Student: The target is a helix-turn-helix transcriptional regulator from Clostridium.

Target sequence: MTSTSQICDKYKDFRDRLIKFRESTDFKTKTEFANWLGVPRNSYSMIETGYRPPNQKFFDQLLLKTGKPEEFWVYGVEDDNQYAKAREDFKMLKKAIDDVVDLGLLDLDGNYTSTQNETIAKKLINTALNADIYHILLKKRQGN

Starting binder: SDDEDSEAGKEARRKRRQIELEAKIEEIHNAAVSKAAAVRADLETGDSKDVKFQKNIAILDRYQAELAVLRRELLAL

Predicted structure:
């Protein structure tokens, strides 16, 4: 179960964008592009083929050399309309719930694990919810 | 090239700023989660002075305040 192509390949679109971008440059081979990017050829090849997932250092080099942030590569946003359509209305709330469950602040039955843990969890959840509210309001202002 | 005074240029700048702000919001949320993990670890060690807990909660409040500023800027786009 180690193949990145078999079950849920959350980086498939990222790799397709990376390949398409590389082929649009003067550095069309993986070797040429990796050298220009400042990433070892083997590491680049593993990331581009899906053998290894990208890490933060790789995204930092992409930003440095191409000017394009991780959000461009992961979400495929070439303009704000595509980003707004792809962003879930409750992205931050879902992330915050995952985070507070992973931290052991909230259990899977929906109970907070202590009064102090409830205080911590509610601060994270509330700010995430407010971010999603502002996202939804922006969509309504833009006629979405 | 985009003319910065045209409607297309203004819209492009607004869209780039929106992407930047949403990325910063997620980054600060992740920092707040890391601090929350540290606060929870302090509670588990039994070093449980109310003053230390309130000091740590105040740090989380600072992240929330920073997020509120970014969200207001996002809404003003």

Tutor: All structures and binding outcomes here are computed predictions, not experimental measurements.

Student: What happens in the first round, with N30K/V33P/F53I?

Tutor: Binder N30 hydrogen-bonds to target K95, V33 rests against target D99 and L124, and F53 against Q116 and I120. The predicted effect is negative, and no reliable complex emerges. Proline may disrupt the first helix, lysine may repel K95, and isoleucine offers less surface than phenylalanine.

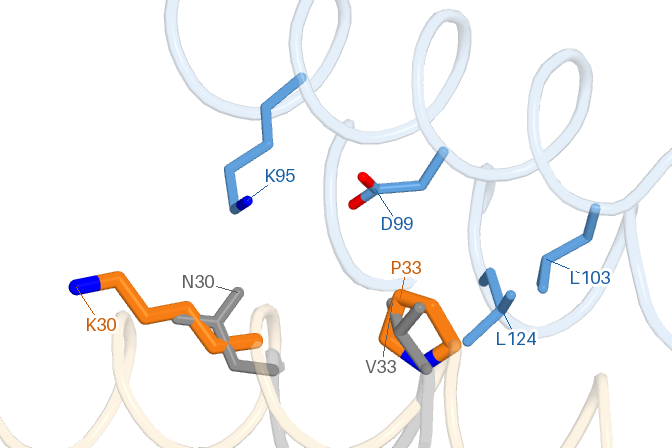
V33P and N30K overlaid on the earlier pose near target K95, D99 and L124, with old side chains gray, new ones orange and target residues blue. Dashes in these pictures mark polar contacts in a single prediction; the text goes by what most predictions agree on, which may be fewer bonds.

Student: And V33W/R40Q/A76E?

Tutor: Besides V33's packing, this affects R40, which hydrogen-bonds to the target's L103 backbone and lies against G104 and L105. A76 only grazes target R141. The variant scores below the starting design, with no dependable placement. Tryptophan may be too bulky, and glutamine may fall short of the target's loop.

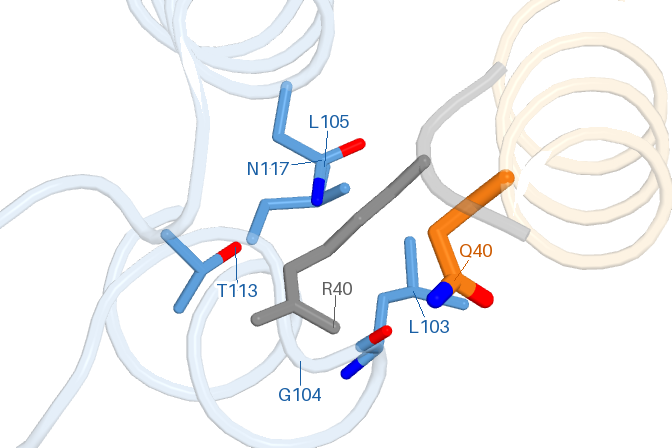
R40Q with target L103, G104 and L105.

Student: What about L60V/Q64E?

Tutor: L60 brushes target I120 and K123, while Q64 hydrogen-bonds to the K123 backbone and touches T127. The pair is predicted to impair binding, leaving the pose uncertain. Valine is shorter and less suited to helices, and glutamate lacks the amide hydrogen-bond donor, so either could matter.

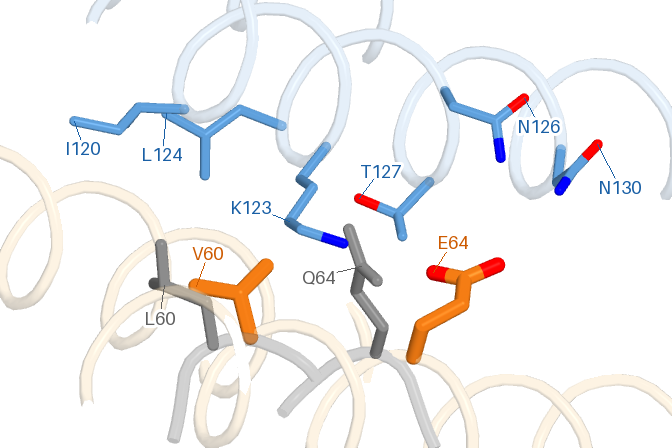
Q64E and L60V overlaid on the earlier pose near target I120, K123 and T127.

Student: How does E27Q/L43K/R71N fare?

Tutor: E27 has no lasting contact, and L43 leans on target Q116. R71 hydrogen-bonds to the target's T127 backbone and meets N130, A131 and Y134. The predicted effect is strongly positive, making this the working design. N71 keeps arginine's contacts, while Q27 and K43 make no stable ones. Binder Q18 and E22 gain hydrogen bonds to target H135, and Q18 reaches L138. Perhaps the smaller residue at 71 lets the helices settle better, but no mutation is isolated.

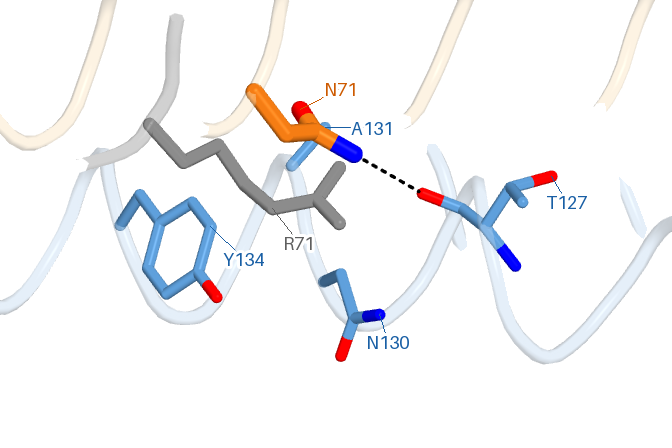
R71N with target T127, N130, A131 and Y134.

Student: What does Q18M/L67F do?

Tutor: Q18 holds those contacts with target H135 and L138, and L67 sits against T127. This scores far below the working design and yields no trustworthy pose. Methionine cannot replace the amide's hydrogen bonding, and phenylalanine may crowd T127.

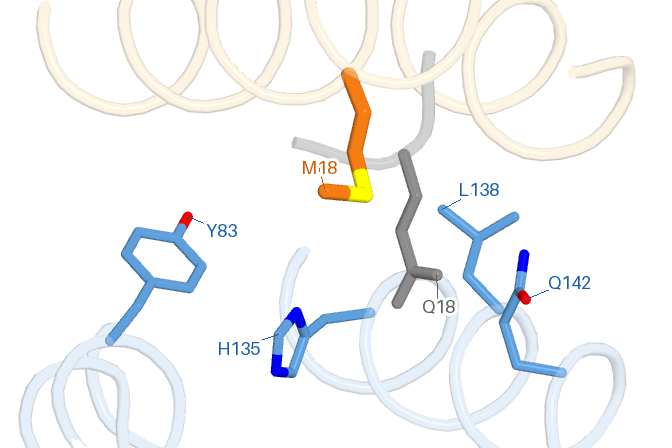
Q18M with target H135 and L138.

Student: And K15F/E22Q/V39D?

Tutor: K15 skims target D80 and Q142, and V39 skims I120. E22 forms a salt bridge with target R87 and hydrogen bonds with Y83 and H135. Predicted binding is essentially unchanged, so the working design stays. Q22 keeps the H135 bond but loses the bridge, F15 meets target V77 and D80, and D39 has no regular partner. Gains and losses may cancel.

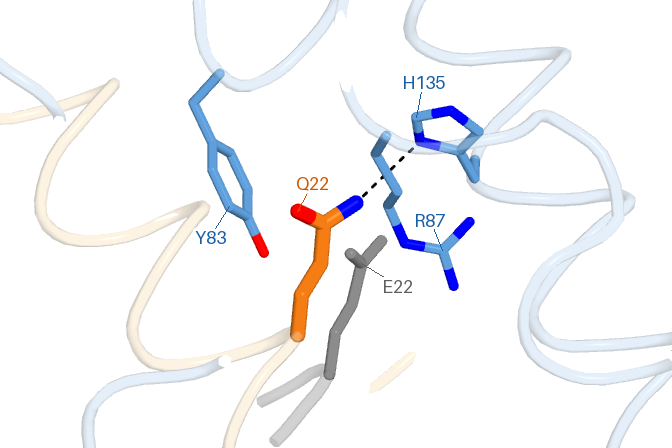
E22Q with target Y83, R87 and H135.

Student: What about A12E/L67I/L75I?

Tutor: A12 has no persistent contact, and L67 touches target T127. L75 lies on target Y134, with its backbone hydrogen-bonded to R141. The predicted effect is negative. I67 keeps T127 and I75 adds L137 and L138, but the binder shifts, losing the bonds from Q18 to target H135 and N71 to T127. Isoleucine's branching near the backbone may fit these helical positions less well.

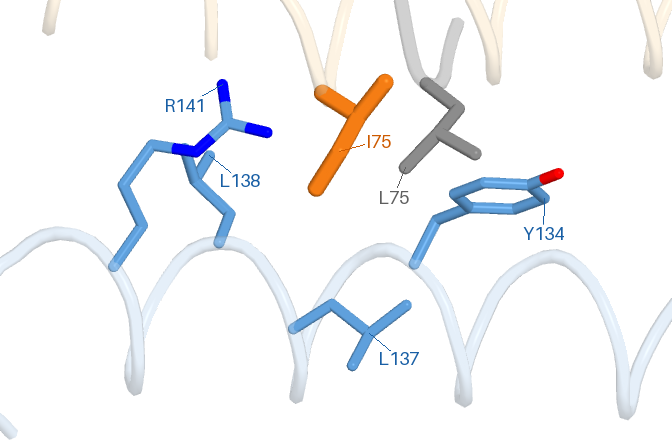
L75I with target Y134, L137, L138 and R141.

Student: How does N30D/A36V turn out?

Tutor: N30 hydrogen-bonds to target K95, and A36 lightly touches L103, I120 and L124. The pair is predicted to improve binding greatly and becomes the working design. D30 forms a salt bridge with K95, despite the target's like-charged D99 nearby, while V36 still makes only glancing contact. In a shifted pose, binder E26 also bridges to K95, and R40 and D50 hydrogen-bond to target N117 and Q116, respectively. The benefit may come from this overall reseating.

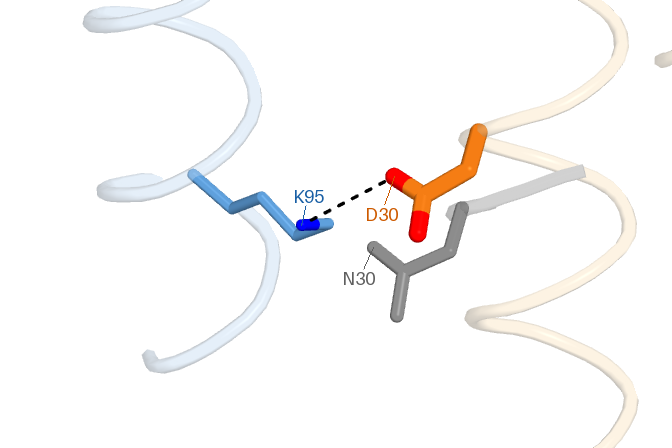
N30D with target K95.

Student: What if position 30 reverts, in D30N/Q64E?

Tutor: D30 pairs with target K95, and Q64 now just rests on T127. This scores level with the working design, which stays. N30 hydrogen-bonds to K95, and E64 gains a salt bridge with target K123. One bridge may compensate for the other, or D30's charge may matter little. Tolerance of E64 casts suspicion on L60V earlier, though the background differs.

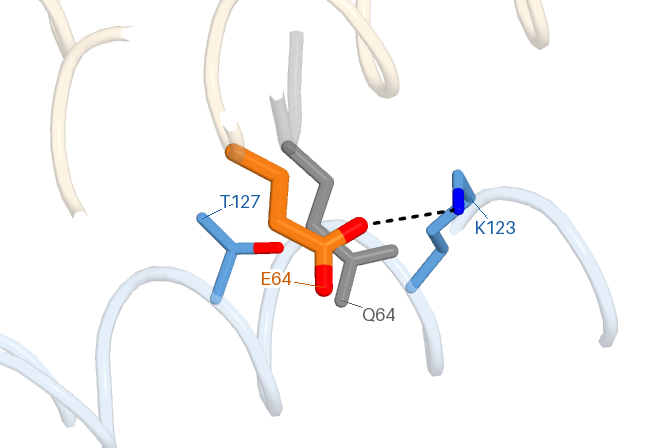
Q64E with target K123 and T127.

Student: And V51A/Y63M?

Tutor: V51 has no regular target partner, while Y63 covers target L124 and T127. The predicted effect is neutral, and neither mutation is kept. M63 covers the same residues, suggesting that nonpolar bulk matters more here than the ring or hydroxyl.

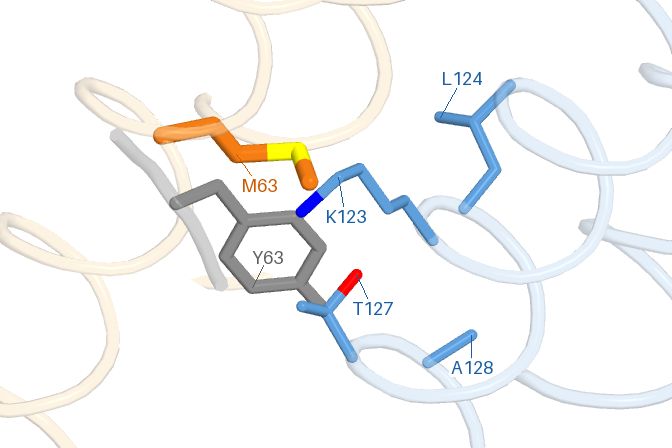
Y63M with target L124 and T127.

Student: What happens with D30Y/R40Y?

Tutor: D30 bridges to target K95, while R40 hydrogen-bonds to the L103 backbone and N117 and touches L105. The variant scores below the working design. The binder moves, with Y30 meeting target D60, Q61 and L64, and Y40 retaining only L105. Losing arginine's hydrogen bonds is a plausible cost, as is the bulk at 30.

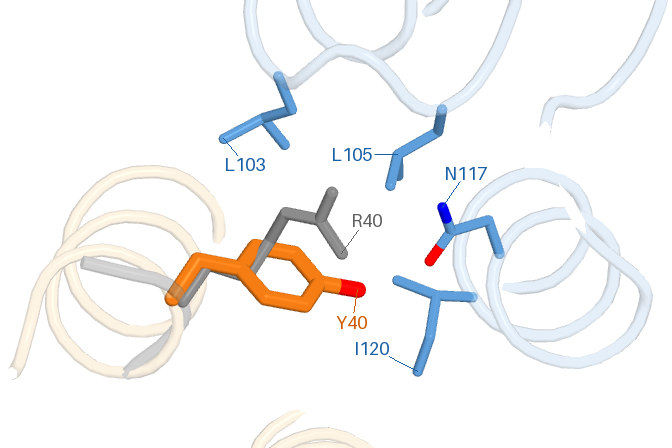
R40Y with target L103, L105 and N117, the old binder overlaid on the new pose.

Student: What about R16T/D61A/L75V?

Tutor: R16 forms a salt bridge with target D60, and binder D61 with target K123. L75 contacts target Y134 and R141. These mutations are predicted to impair binding severely, and no convincing complex forms. Removing the charge pairs probably hurts, and valine, like isoleucine, branches close to the backbone.

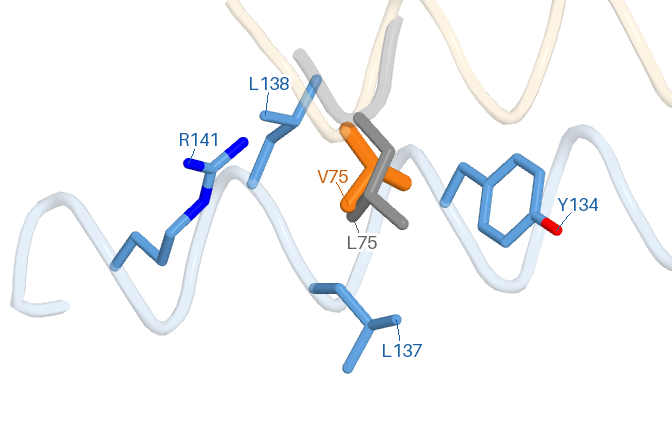
L75V overlaid on the earlier pose near target Y134 and R141.

Student: How does the combination D30N/Y63M/Q64E do?

Tutor: The original residues contact target K95, L124 and T127. Predicted binding holds steady, so the working design remains. N30 hydrogen-bonds to K95, M63 preserves the packing, and E64 bridges to target K123. Substitutions tolerated in separate rounds seem compatible without adding any benefit.

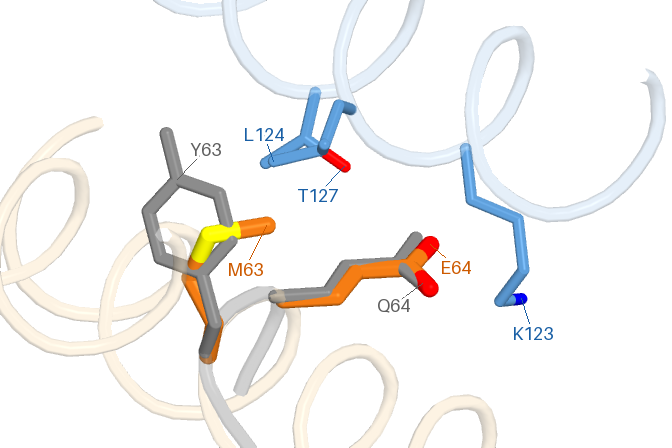
Y63M and Q64E with target K123, L124 and T127, the old binder overlaid on the new pose.

Student: And A8L/Q18V?

Tutor: A8 makes no consistent contact, and Q18 lies against target L138. The predicted effect is strongly negative. Neither new residue engages the target steadily, and the pose shifts, breaking the bonds from binder E22 to H135, E26 to K95 and D50 to Q116. Together with the methionine variant, this hints that position 18 needs both reach and polarity.

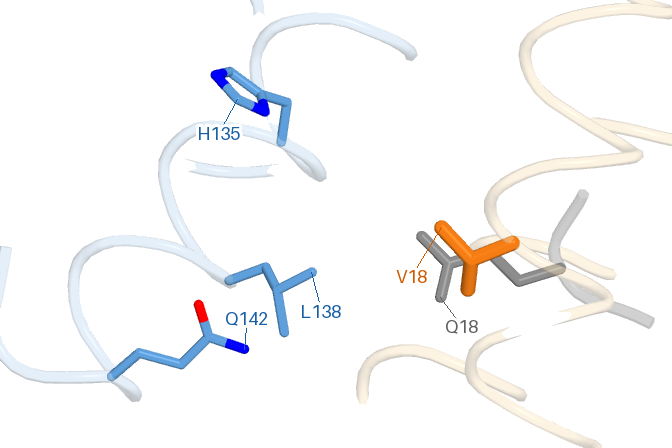
Q18V with target H135 and L138.

Student: What does E26D/N71S do?

Tutor: E26 bridges to target K91 and K95 and touches M92, while N71 rests on Y134. This scores about the same as the working design and is not adopted. D26 keeps the salt bridges without the packing, and S71 still meets Y134. Charge apparently matters more than length at 26, and a small polar residue suffices at 71.

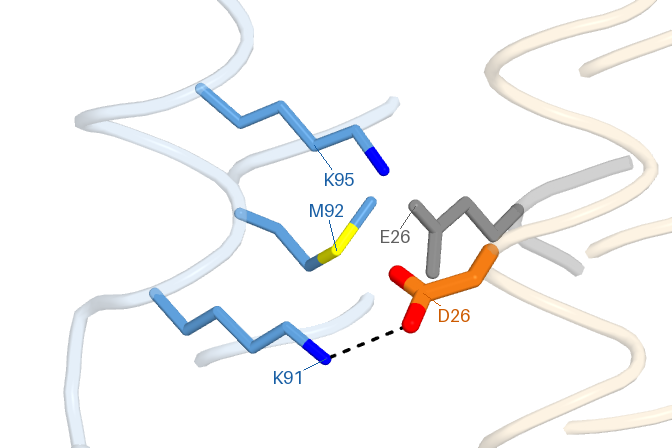
E26D with target K91, M92 and K95.

Student: What about V33R/D50R/R72Y?

Tutor: V33 nestles against target D99, L103 and L124, D50 hydrogen-bonds to Q116, and R72 has no lasting contact. The variant scores far below the working design, with no credible pose. Arginine could in principle pair with D99, but probably suits the neighboring leucines poorly. D50R may contribute too.

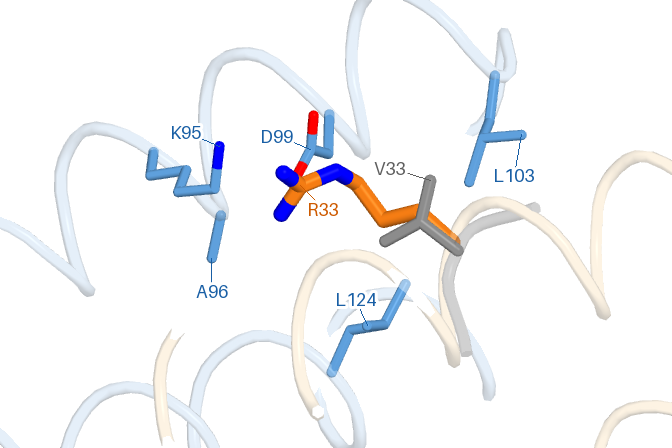
V33R overlaid on the earlier pose near target D99, L103 and L124.

Student: And R16Q/E22R?

Tutor: R16 pairs with target D60, while E22 pairs with R87 and hydrogen-bonds to H135. The mutations are predicted to impair binding. Q16 loses its partner, and R22 bonds to H135 and the target's E88 backbone in a shifted pose that pulls binder E26 off K95. Since Q22 is tolerated in another combination, the likelier costs are a positive charge near R87 or the loss of R16.

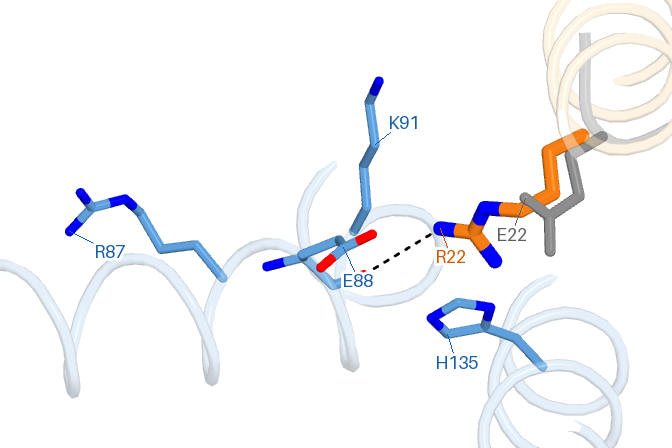
E22R with target R87, E88 and H135.

Student: Which design comes out best overall?

Tutor: The one carrying E27Q/N30D/A36V/L43K/R71N. It scores far above the start, with a confidently predicted interface.

Final sequence: SDDEDSEAGKEARRKRRQIELEAKIEQIHDAAVSKVAAVRADKETGDSKDVKFQKNIAILDRYQAELAVLNRELLAL

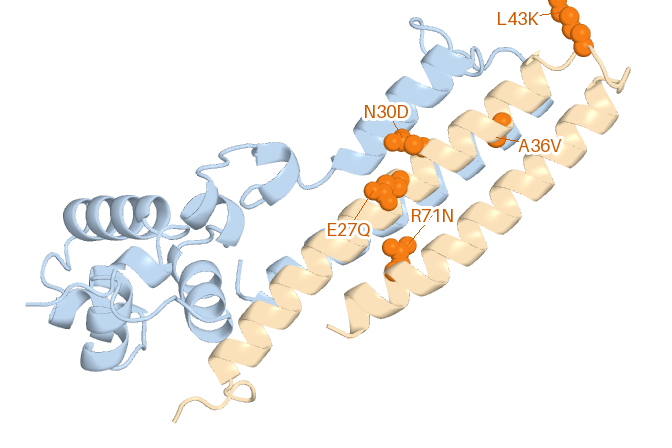
The whole final complex, with the target pale blue, the binder pale orange and side chains that differ from the start as orange spheres.

Student: So what does this target want from a binder?

Tutor: The predictions favor a nonpolar center bordered by complementary charges, though grouped mutations leave individual roles tentative. Binder V33, F53, L60, and tyrosine or methionine at 63 cover the target's L103, I120 and L124. H29 sits against target M92 and A96 and bonds to D99, while leucines at 67, 74 and 75 continue along target T127, Y134 and L138.

Around that center, they favor an acid at 26 for target K91 and K95, aspartate or asparagine at 30, D61 for target K123, and R16 for target D60. Glutamine suits 18, glutamate or glutamine 22, arginine 40, and a small polar residue 71.

The predictions argue against proline or large side chains at 33, positive charge at 22 or 30, nonpolar replacements at 18, removing R40, and swapping the second helix's interface leucines for valine, isoleucine or phenylalanine.